# Designing a minibinder for a Fibrobacter exonuclease

The target is a Fibrobacter exonuclease of the DNA polymerase III epsilon subunit family.

Target sequence: MLKFAVVDLETTGGHGEDNRIMEIGIALMDGSEIVETYHALVDPGKPITPFVRELTGITDEMVSGQPQFGVIAEHVAALLQDRIFVAHNVQFDCKYMTAELKRCCIKFNPARLCTVKLSRRVFPGQPSYSLHKLTESLGLPDFNHHRALDDTLAAAAILRSALEKVGEAGVMKNVVNISVAKKQAFNK

Starting binder: MVTEAMIEAFEEALGKPEEEYEETIRQAAKKLSAEELKKIVSVAAKRKGIDWRDKAFELIDELQ

Structure prediction before any mutation:
Amino acid sequence: MLKFAVVDLETTGGHGEDNRIMEIGIALMDGSEIVETYHALVDPGKPITPFVRELTGITDEMVSGQPQFGVIAEHVAALLQDRIFVAHNVQFDCKYMTAELKRCCIKFNPARLCTVKLSRRVFPGQPSYSLHKLTESLGLPDFNHHRALDDTLAAAAILRSALEKVGEAGVMKNVVNISVAKKQAFNK
Amino acid sequence: MVTEAMIEAFEEALGKPEEEYEETIRQAAKKLSAEELKKIVSVAAKRKGIDWRDKAFELIDELQ
Repeated sequence: MLKFAVVDLETTGGHGEDNRIMEIGIALMDGSEIVETYHALVDPGKPITPFVRELTGITDEMVSGQPQFGVIAEHVAALLQDRIFVAHNVQFDCKYMTAELKRCCIKFNPARLCTVKLSRRVFPGQPSYSLHKLTESLGLPDFNHHRALDDTLAAAAILRSALEKVGEAGVMKNVVNISVAKKQAFNK
Repeated sequence: MVTEAMIEAFEEALGKPEEEYEETIRQAAKKLSAEELKKIVSVAAKRKGIDWRDKAFELIDELQ
């Protein structure tokens, strides 16, 4: 039975070390079933760029009183442990999660699964593979909210639909860093 | 739902170098469609005389 952590992050904008996490959504999946969700606003310690403020609606006032990432880092790492890291355009979310955990001296190198690439293979011929247009064209629930947890649940619905269509073996074809994924599958 | 405020903020986010536009586009693609993002890039390119518009369009298409 495969285990997943579906993740969506909102980040402040900027480049490299300046682009910091400010909102986290996580849905833990055992096979096709969501077994736990997690949501946090995070004080990023950096200003939110004007573009990201327009894009997300998240303001500096919303995050300035929230825990910094270091306060929640061990809990987040525990949620992500021994799970395939899943996101819509996974390179982005994995990059910034890895960077924040590294600042807390936590190593993080998961098996990864991109729901964009998965959807292009499993559901070819869609008008768009952007998160919400894809959920719409596949007839999946649209949560009508661009906050991290709602976008996490949208990505989880895509993954569940792919699991129903092609099974765990079919989904494994899109998993990167496969030696970790094989260990997770055989040890569970 | 591309607004003038969003386009102006994108122009400010571009700063100087071409490499900044790629990360900004990757971040925006998580929330915006290819159509919306190409509209922003097209307007900004005209206003700022940007010569990397076609490369930005290629990146946007990869992310969809």

Every structure and binding outcome here comes from computation, and none from measurement.

## Helix 2 and the loop that follows it

In the starting design, binder Lys31 forms salt bridges with target Glu10 and Asp151 and rests against Leu55. If I introduce Lys31→Arg, does predicted binding go down?

Result: Yes, it drops. Arginine keeps target Glu10 and Leu55 and reaches Thr56 and the His146 backbone, but loses Asp151. The charge is unchanged, so lysine's compact tip probably fits these acids better.

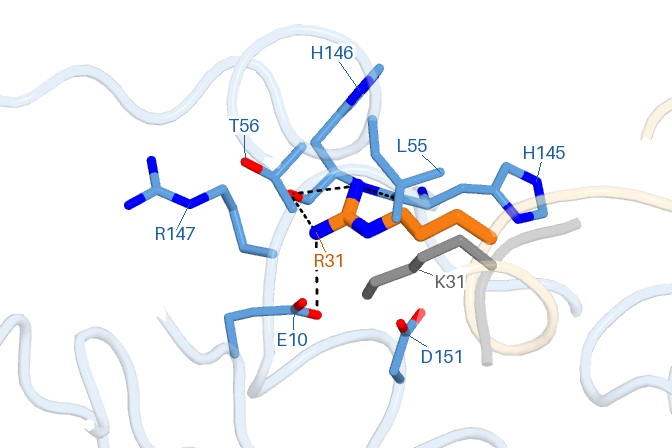
Lys31→Arg near target Glu10, His146 and Asp151, with the old side chain gray, the new one orange and target residues blue. Throughout, dashed lines are the polar contacts of just the one model drawn; the text follows the consensus of the predictions, so the two can differ.

Binder Glu23 makes a salt bridge to target Lys95 and both hydrogen-bonds to and leans on Tyr96. Relative to the current lead, is the Glu23→Val variant predicted to bind more tightly or more loosely?

Result: More loosely. Valine only grazes target Gly14, Asn19, Phe92 and Tyr96. A short hydrocarbon side chain cannot replace glutamate's polar bonds, which likely explains the loss.

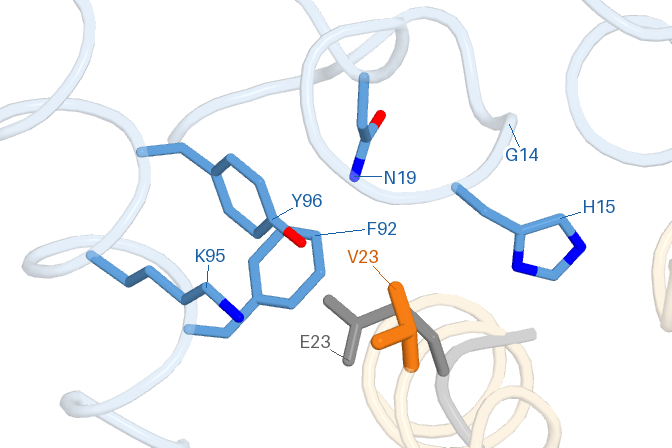
Glu23→Val beside target Phe92, Lys95 and Tyr96.

In the loop after helix 2, binder Leu32 lies against target Leu55. Is Leu32→Glu tolerated without loss of predicted affinity?

Result: No, the computed loss is large. Glutamate still touches target Leu55, and binder Ala28 now does too. Touching is not always favorable, however: a charge beside a hydrophobic side chain probably gives up water without gaining a partner.

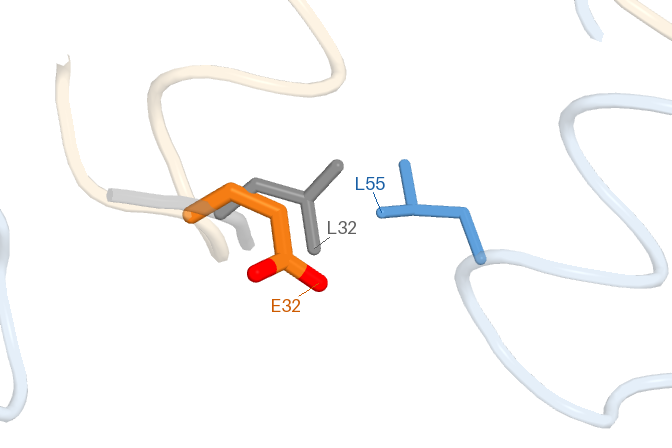
Leu32→Glu next to target Leu55.

This round returns to binder Lys31, the partner of target Glu10 and Asp151. Is modelled binding preserved, improved or reduced following Lys31→Ser?

Result: Reduced. Serine stays against target Leu55, but the salt bridges vanish, and new contacts elsewhere do not compensate. Together with the arginine variant, this suggests that the site needs both a positive charge and lysine's shape.

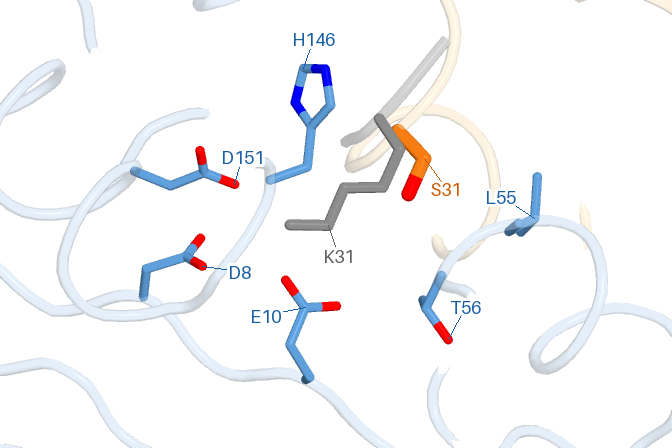
Lys31→Ser near target Glu10, Leu55 and Asp151.

Suppose someone swaps in Glu23→Phe, putting an aromatic ring where the binder meets target Lys95 and Tyr96. Would that be an upgrade for predicted binding?

Result: No, a downgrade. Although a ring could in principle stack against tyrosine, this one finds no lasting contact with the target. As with valine, the missing polar bonds are the likely cost.

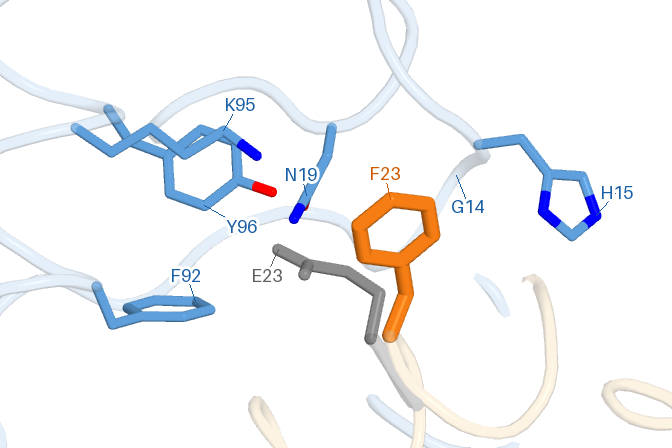
Glu23→Phe with target His15, Lys95 and Tyr96.

## The helices and the C-terminal tail

Besides Glu23's link to target Lys95, the binder uses Lys30 to pair with target Asp8 and Asp93 and to touch Phe92. Its Gln64 hydrogen-bonds to target Arg120 and Ser130. If I introduce Glu23→Lys, Lys30→Leu and Gln64→Ile together, does predicted binding go down?

Result: Yes, steeply, and the binder can no longer be placed reliably. Lost salt bridges and a positive charge facing target Lys95 are plausible causes, but no single edit can be blamed.

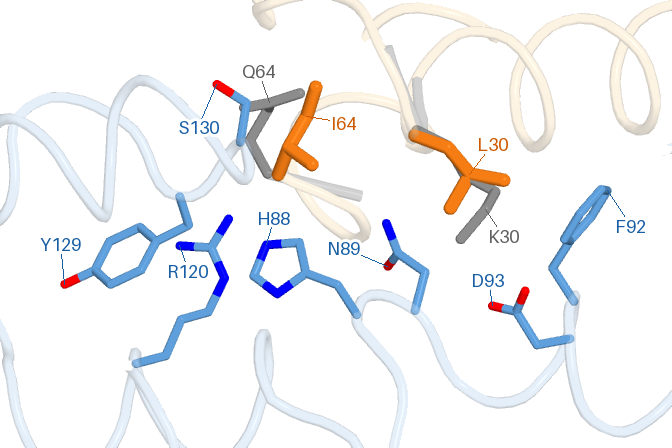
Gln64→Ile and Lys30→Leu with target Phe92, Asp93, Arg120 and Ser130.

Glu23→Trp puts a much bulkier side chain in place of the binder's partner for target Lys95 and Tyr96. Compared with the current lead, is this variant expected to be a tighter or a looser binder?

Result: Far looser. The modelled arrangement is too uncertain to assign contacts. Like valine and phenylalanine, tryptophan lacks the negative charge, and its bulk may add to the damage.

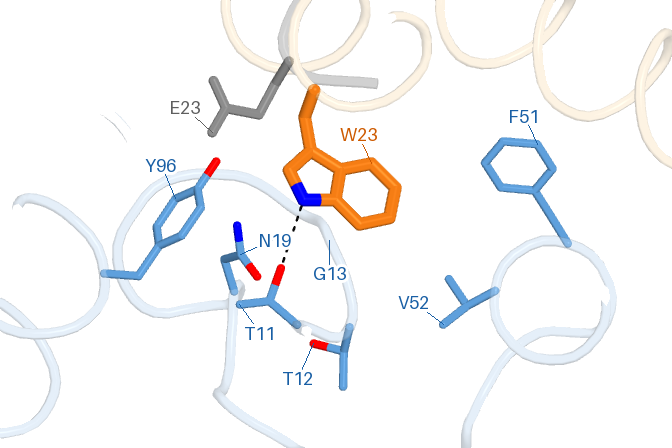
Glu23→Trp with target Thr11, Phe51 and Tyr96.

Binder Met6 sits against target Phe51 and Glu54. At the other end of the chain, the backbones of binder Leu63 and Gln64 hydrogen-bond to target Asn89 and Arg120, respectively. Are Met6→His, Leu63→Arg and Gln64→Trp tolerated together without loss of predicted affinity?

Result: No, much of it is lost. No dependable binding position emerges, so contacts cannot explain the drop or show which edit matters.

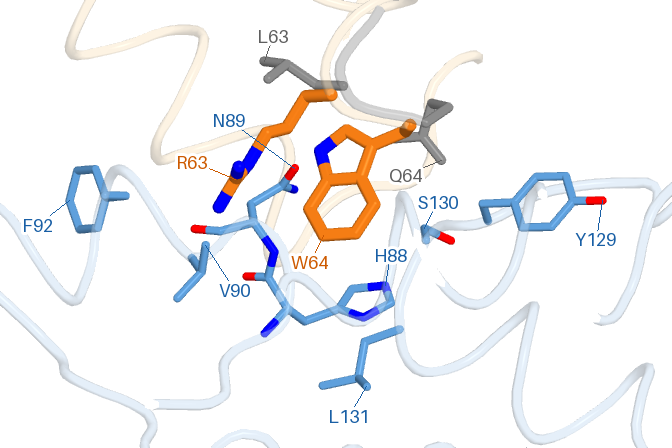
Gln64→Trp and Leu63→Arg, laid onto the earlier design's pose, near target Asn89, Tyr129 and Ser130.

## Helix 3 and the center of the interface

Binder Glu35, in helix 3, has no consistent contact with the target. Does Glu35→Lys preserve, improve or reduce computed binding?

Result: It is roughly preserved. Lysine finds no partner either, which probably explains why reversing the charge matters so little. The starting design remains the current lead.

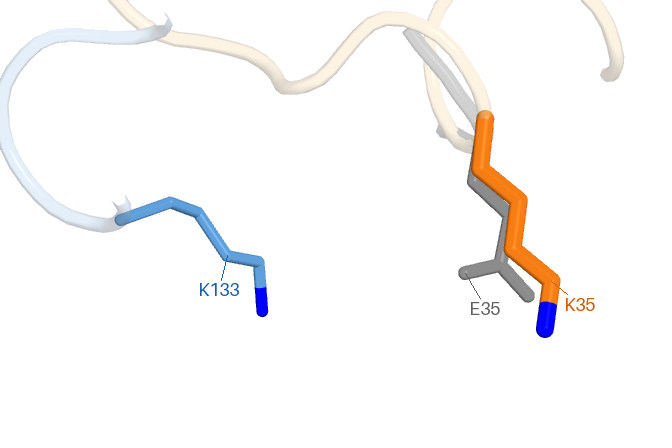
Glu35→Lys with target Lys133.

Binder Gln27, in helix 2, hydrogen-bonds to the side chain and backbone of target Thr11 and touches Phe92. Suppose someone makes the edit Gln27→Tyr. Would that be an upgrade for predicted binding?

Result: Yes, an upgrade, and it is carried forward. Tyrosine keeps the bond to the target's Thr11 backbone, adds one to Glu10, and nestles among Glu10, Thr11, Val52, Leu55 and Phe92. Its ring likely fills a partly hydrophobic pocket while its hydroxyl satisfies polar groups there.

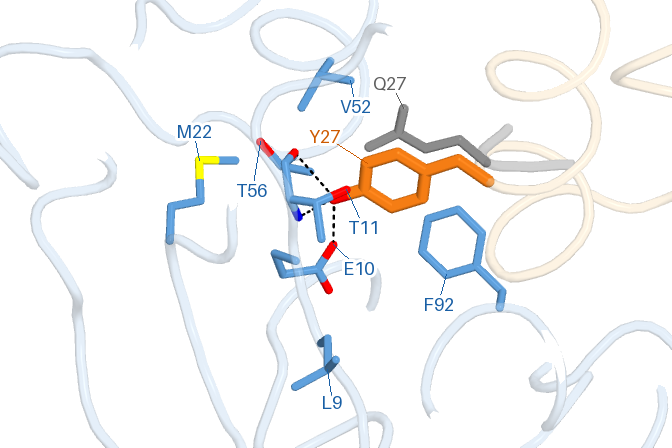
Gln27→Tyr among target Glu10, Thr11, Val52 and Phe92.

In the current lead, now carrying Tyr27, the loop residue Ser33 touches target Lys133. Can the binder take Ser33→Arg without losing predicted affinity?

Result: No, it falls sharply. Arginine still touches target Lys133, bringing like charges close together, so repulsion is the likely cause. More distant contacts with target Gly14, His15 and Glu54 also disappear.

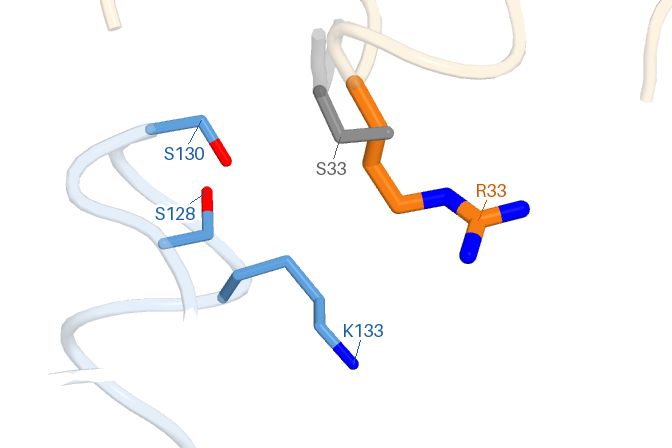
Ser33→Arg near target Ser128, Ser130 and Lys133.

## The patch around target Phe51 and the periphery

Binder Ala9 and Phe10 in helix 1 and Thr24 in helix 2 all press against target Phe51, and Ala9 also meets target Pro50. With Ala9→Gly, Phe10→Met and Thr24→Glu, is modelled binding tighter or looser than in the current lead?

Result: Looser. The binder shifts, each new residue merely brushes target Phe51, and binder Glu23 loses its hydrogen bond to target Tyr96. Poorer hydrophobic packing is a reasonable explanation, though the edits' effects cannot be separated.

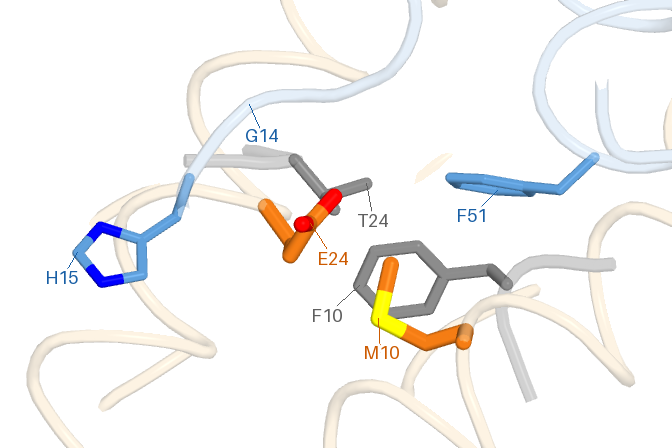
Thr24→Glu and Phe10→Met near target Gly14, His15 and Phe51.

Binder Glu62, in helix 4, makes no stable contact with the target. Is Glu62→Lys tolerated without loss of predicted affinity?

Result: Yes, computed affinity is about unchanged, and the edit is not kept. Lysine also stays unengaged, so this position, like binder position 35, seems to lie outside the working interface.

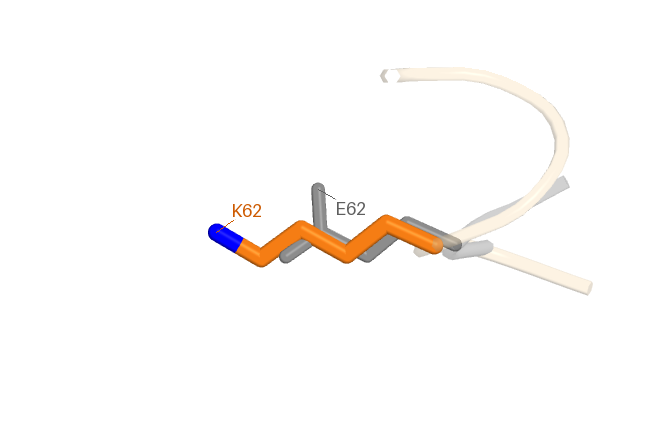
Glu62→Lys, with no target residue close enough to draw.

In helix 1, binder Phe10 touches target Phe51, while binder Glu11 and Ala13 have no regular target partners. Is predicted binding preserved, improved or reduced following Phe10→Met, Glu11→Val and Ala13→Leu?

Result: Improved, and all three edits join the current lead. Methionine maintains the contact with target Phe51, valine and leucine make no lasting ones, and binder Glu20 loses touch with target His15. These contacts do not explain the gain. Phe10→Met has now appeared in both a losing and a winning combination, so its own effect is unknown.

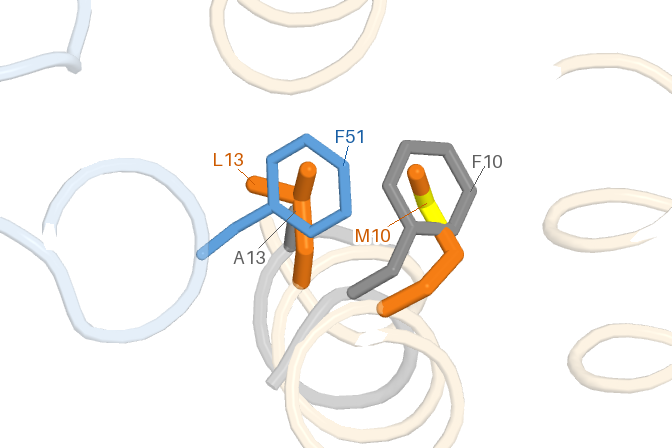
Phe10→Met and Ala13→Leu with target Phe51.

The binder's terminal Gln64 lies against target Ser130, hydrogen-bonds to that residue's backbone, and uses its own backbone to hold target Arg120. Suppose someone shortens it with Gln64→Asn. Would predicted binding benefit?

Result: No, it is more of a wash, and Gln64 stays. Asparagine loses target Ser130 but retains the backbone bond to Arg120, suggesting that the Ser130 contacts contribute little.

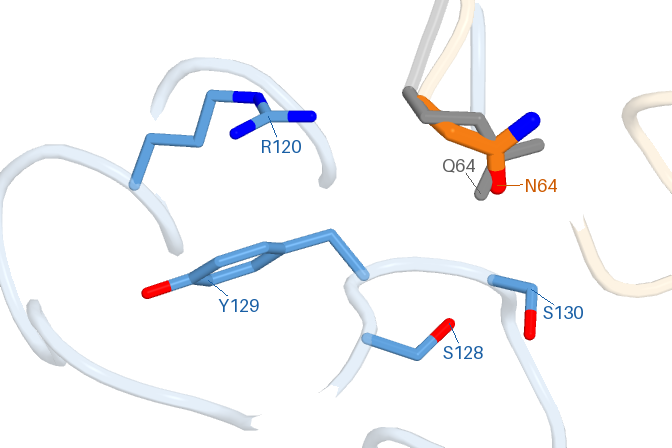
Gln64→Asn near target Arg120 and Ser130.

Binder Tyr21 belongs to helix 2 but has no persistent target contact. If I introduce Tyr21→Arg, does predicted binding go down?

Result: No, it goes up, and the edit is kept. Arginine has no persistent contact either, and binder Ile40 stops touching target Phe51, so the contacts leave the gain unexplained. A longer-range charge effect or a subtle change in helix packing is possible.

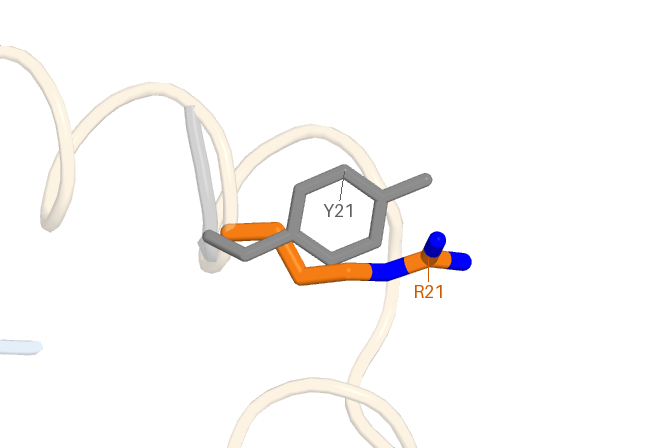
Tyr21→Arg, with no target residue near enough to show.

## What this target wants from a binder

The best design combines Phe10→Met, Glu11→Val, Ala13→Leu, Tyr21→Arg and Gln27→Tyr. It is predicted to bind far better than the starting design, and its interface is modelled with confidence.

Final binder: MVTEAMIEAMVELLGKPEEEREETIRYAAKKLSAEELKKIVSVAAKRKGIDWRDKAFELIDELQ

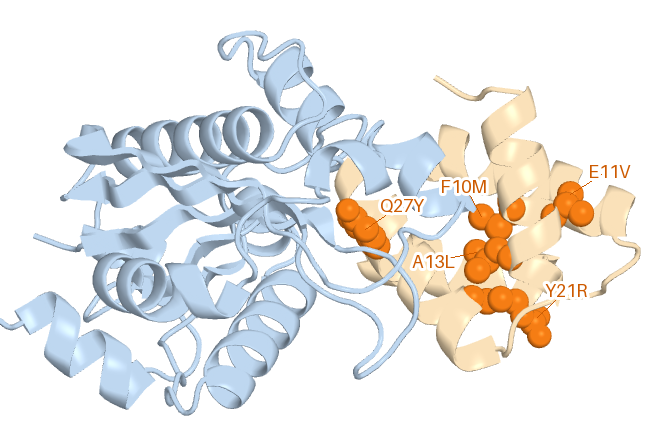
The whole final complex, with the target pale blue, the binder pale orange and side chains that differ from the start as orange spheres.

The predictions favor an interface carried by binder helix 2. Tyrosine at position 27 supplies both packing and hydrogen bonds. Glutamate at 23 pairs with target Lys95 and Tyr96 and outperforms every replacement tried. Lysines at 30 and 31 meet the target's acidic cluster of Asp8, Glu10, Asp93 and Asp151. Even arginine falls short at 31, while 30 is never tested alone.

Around this center, the models favor a hydrophobic residue at binder position 32 against target Leu55, and snug, uncharged side chains at binder positions 9, 10 and 24 around target Phe51. The binder's C-terminal residue holds target Arg120 through its backbone and can be glutamine or asparagine. Binder Arg21 and the combination of Met10, Val11 and Leu13 are also favored, for unclear reasons.

The predictions argue against breaking the salt bridges of helix 2, placing an acid at binder position 32, setting a positive charge beside target Lys133, or loosening the packing around target Phe51.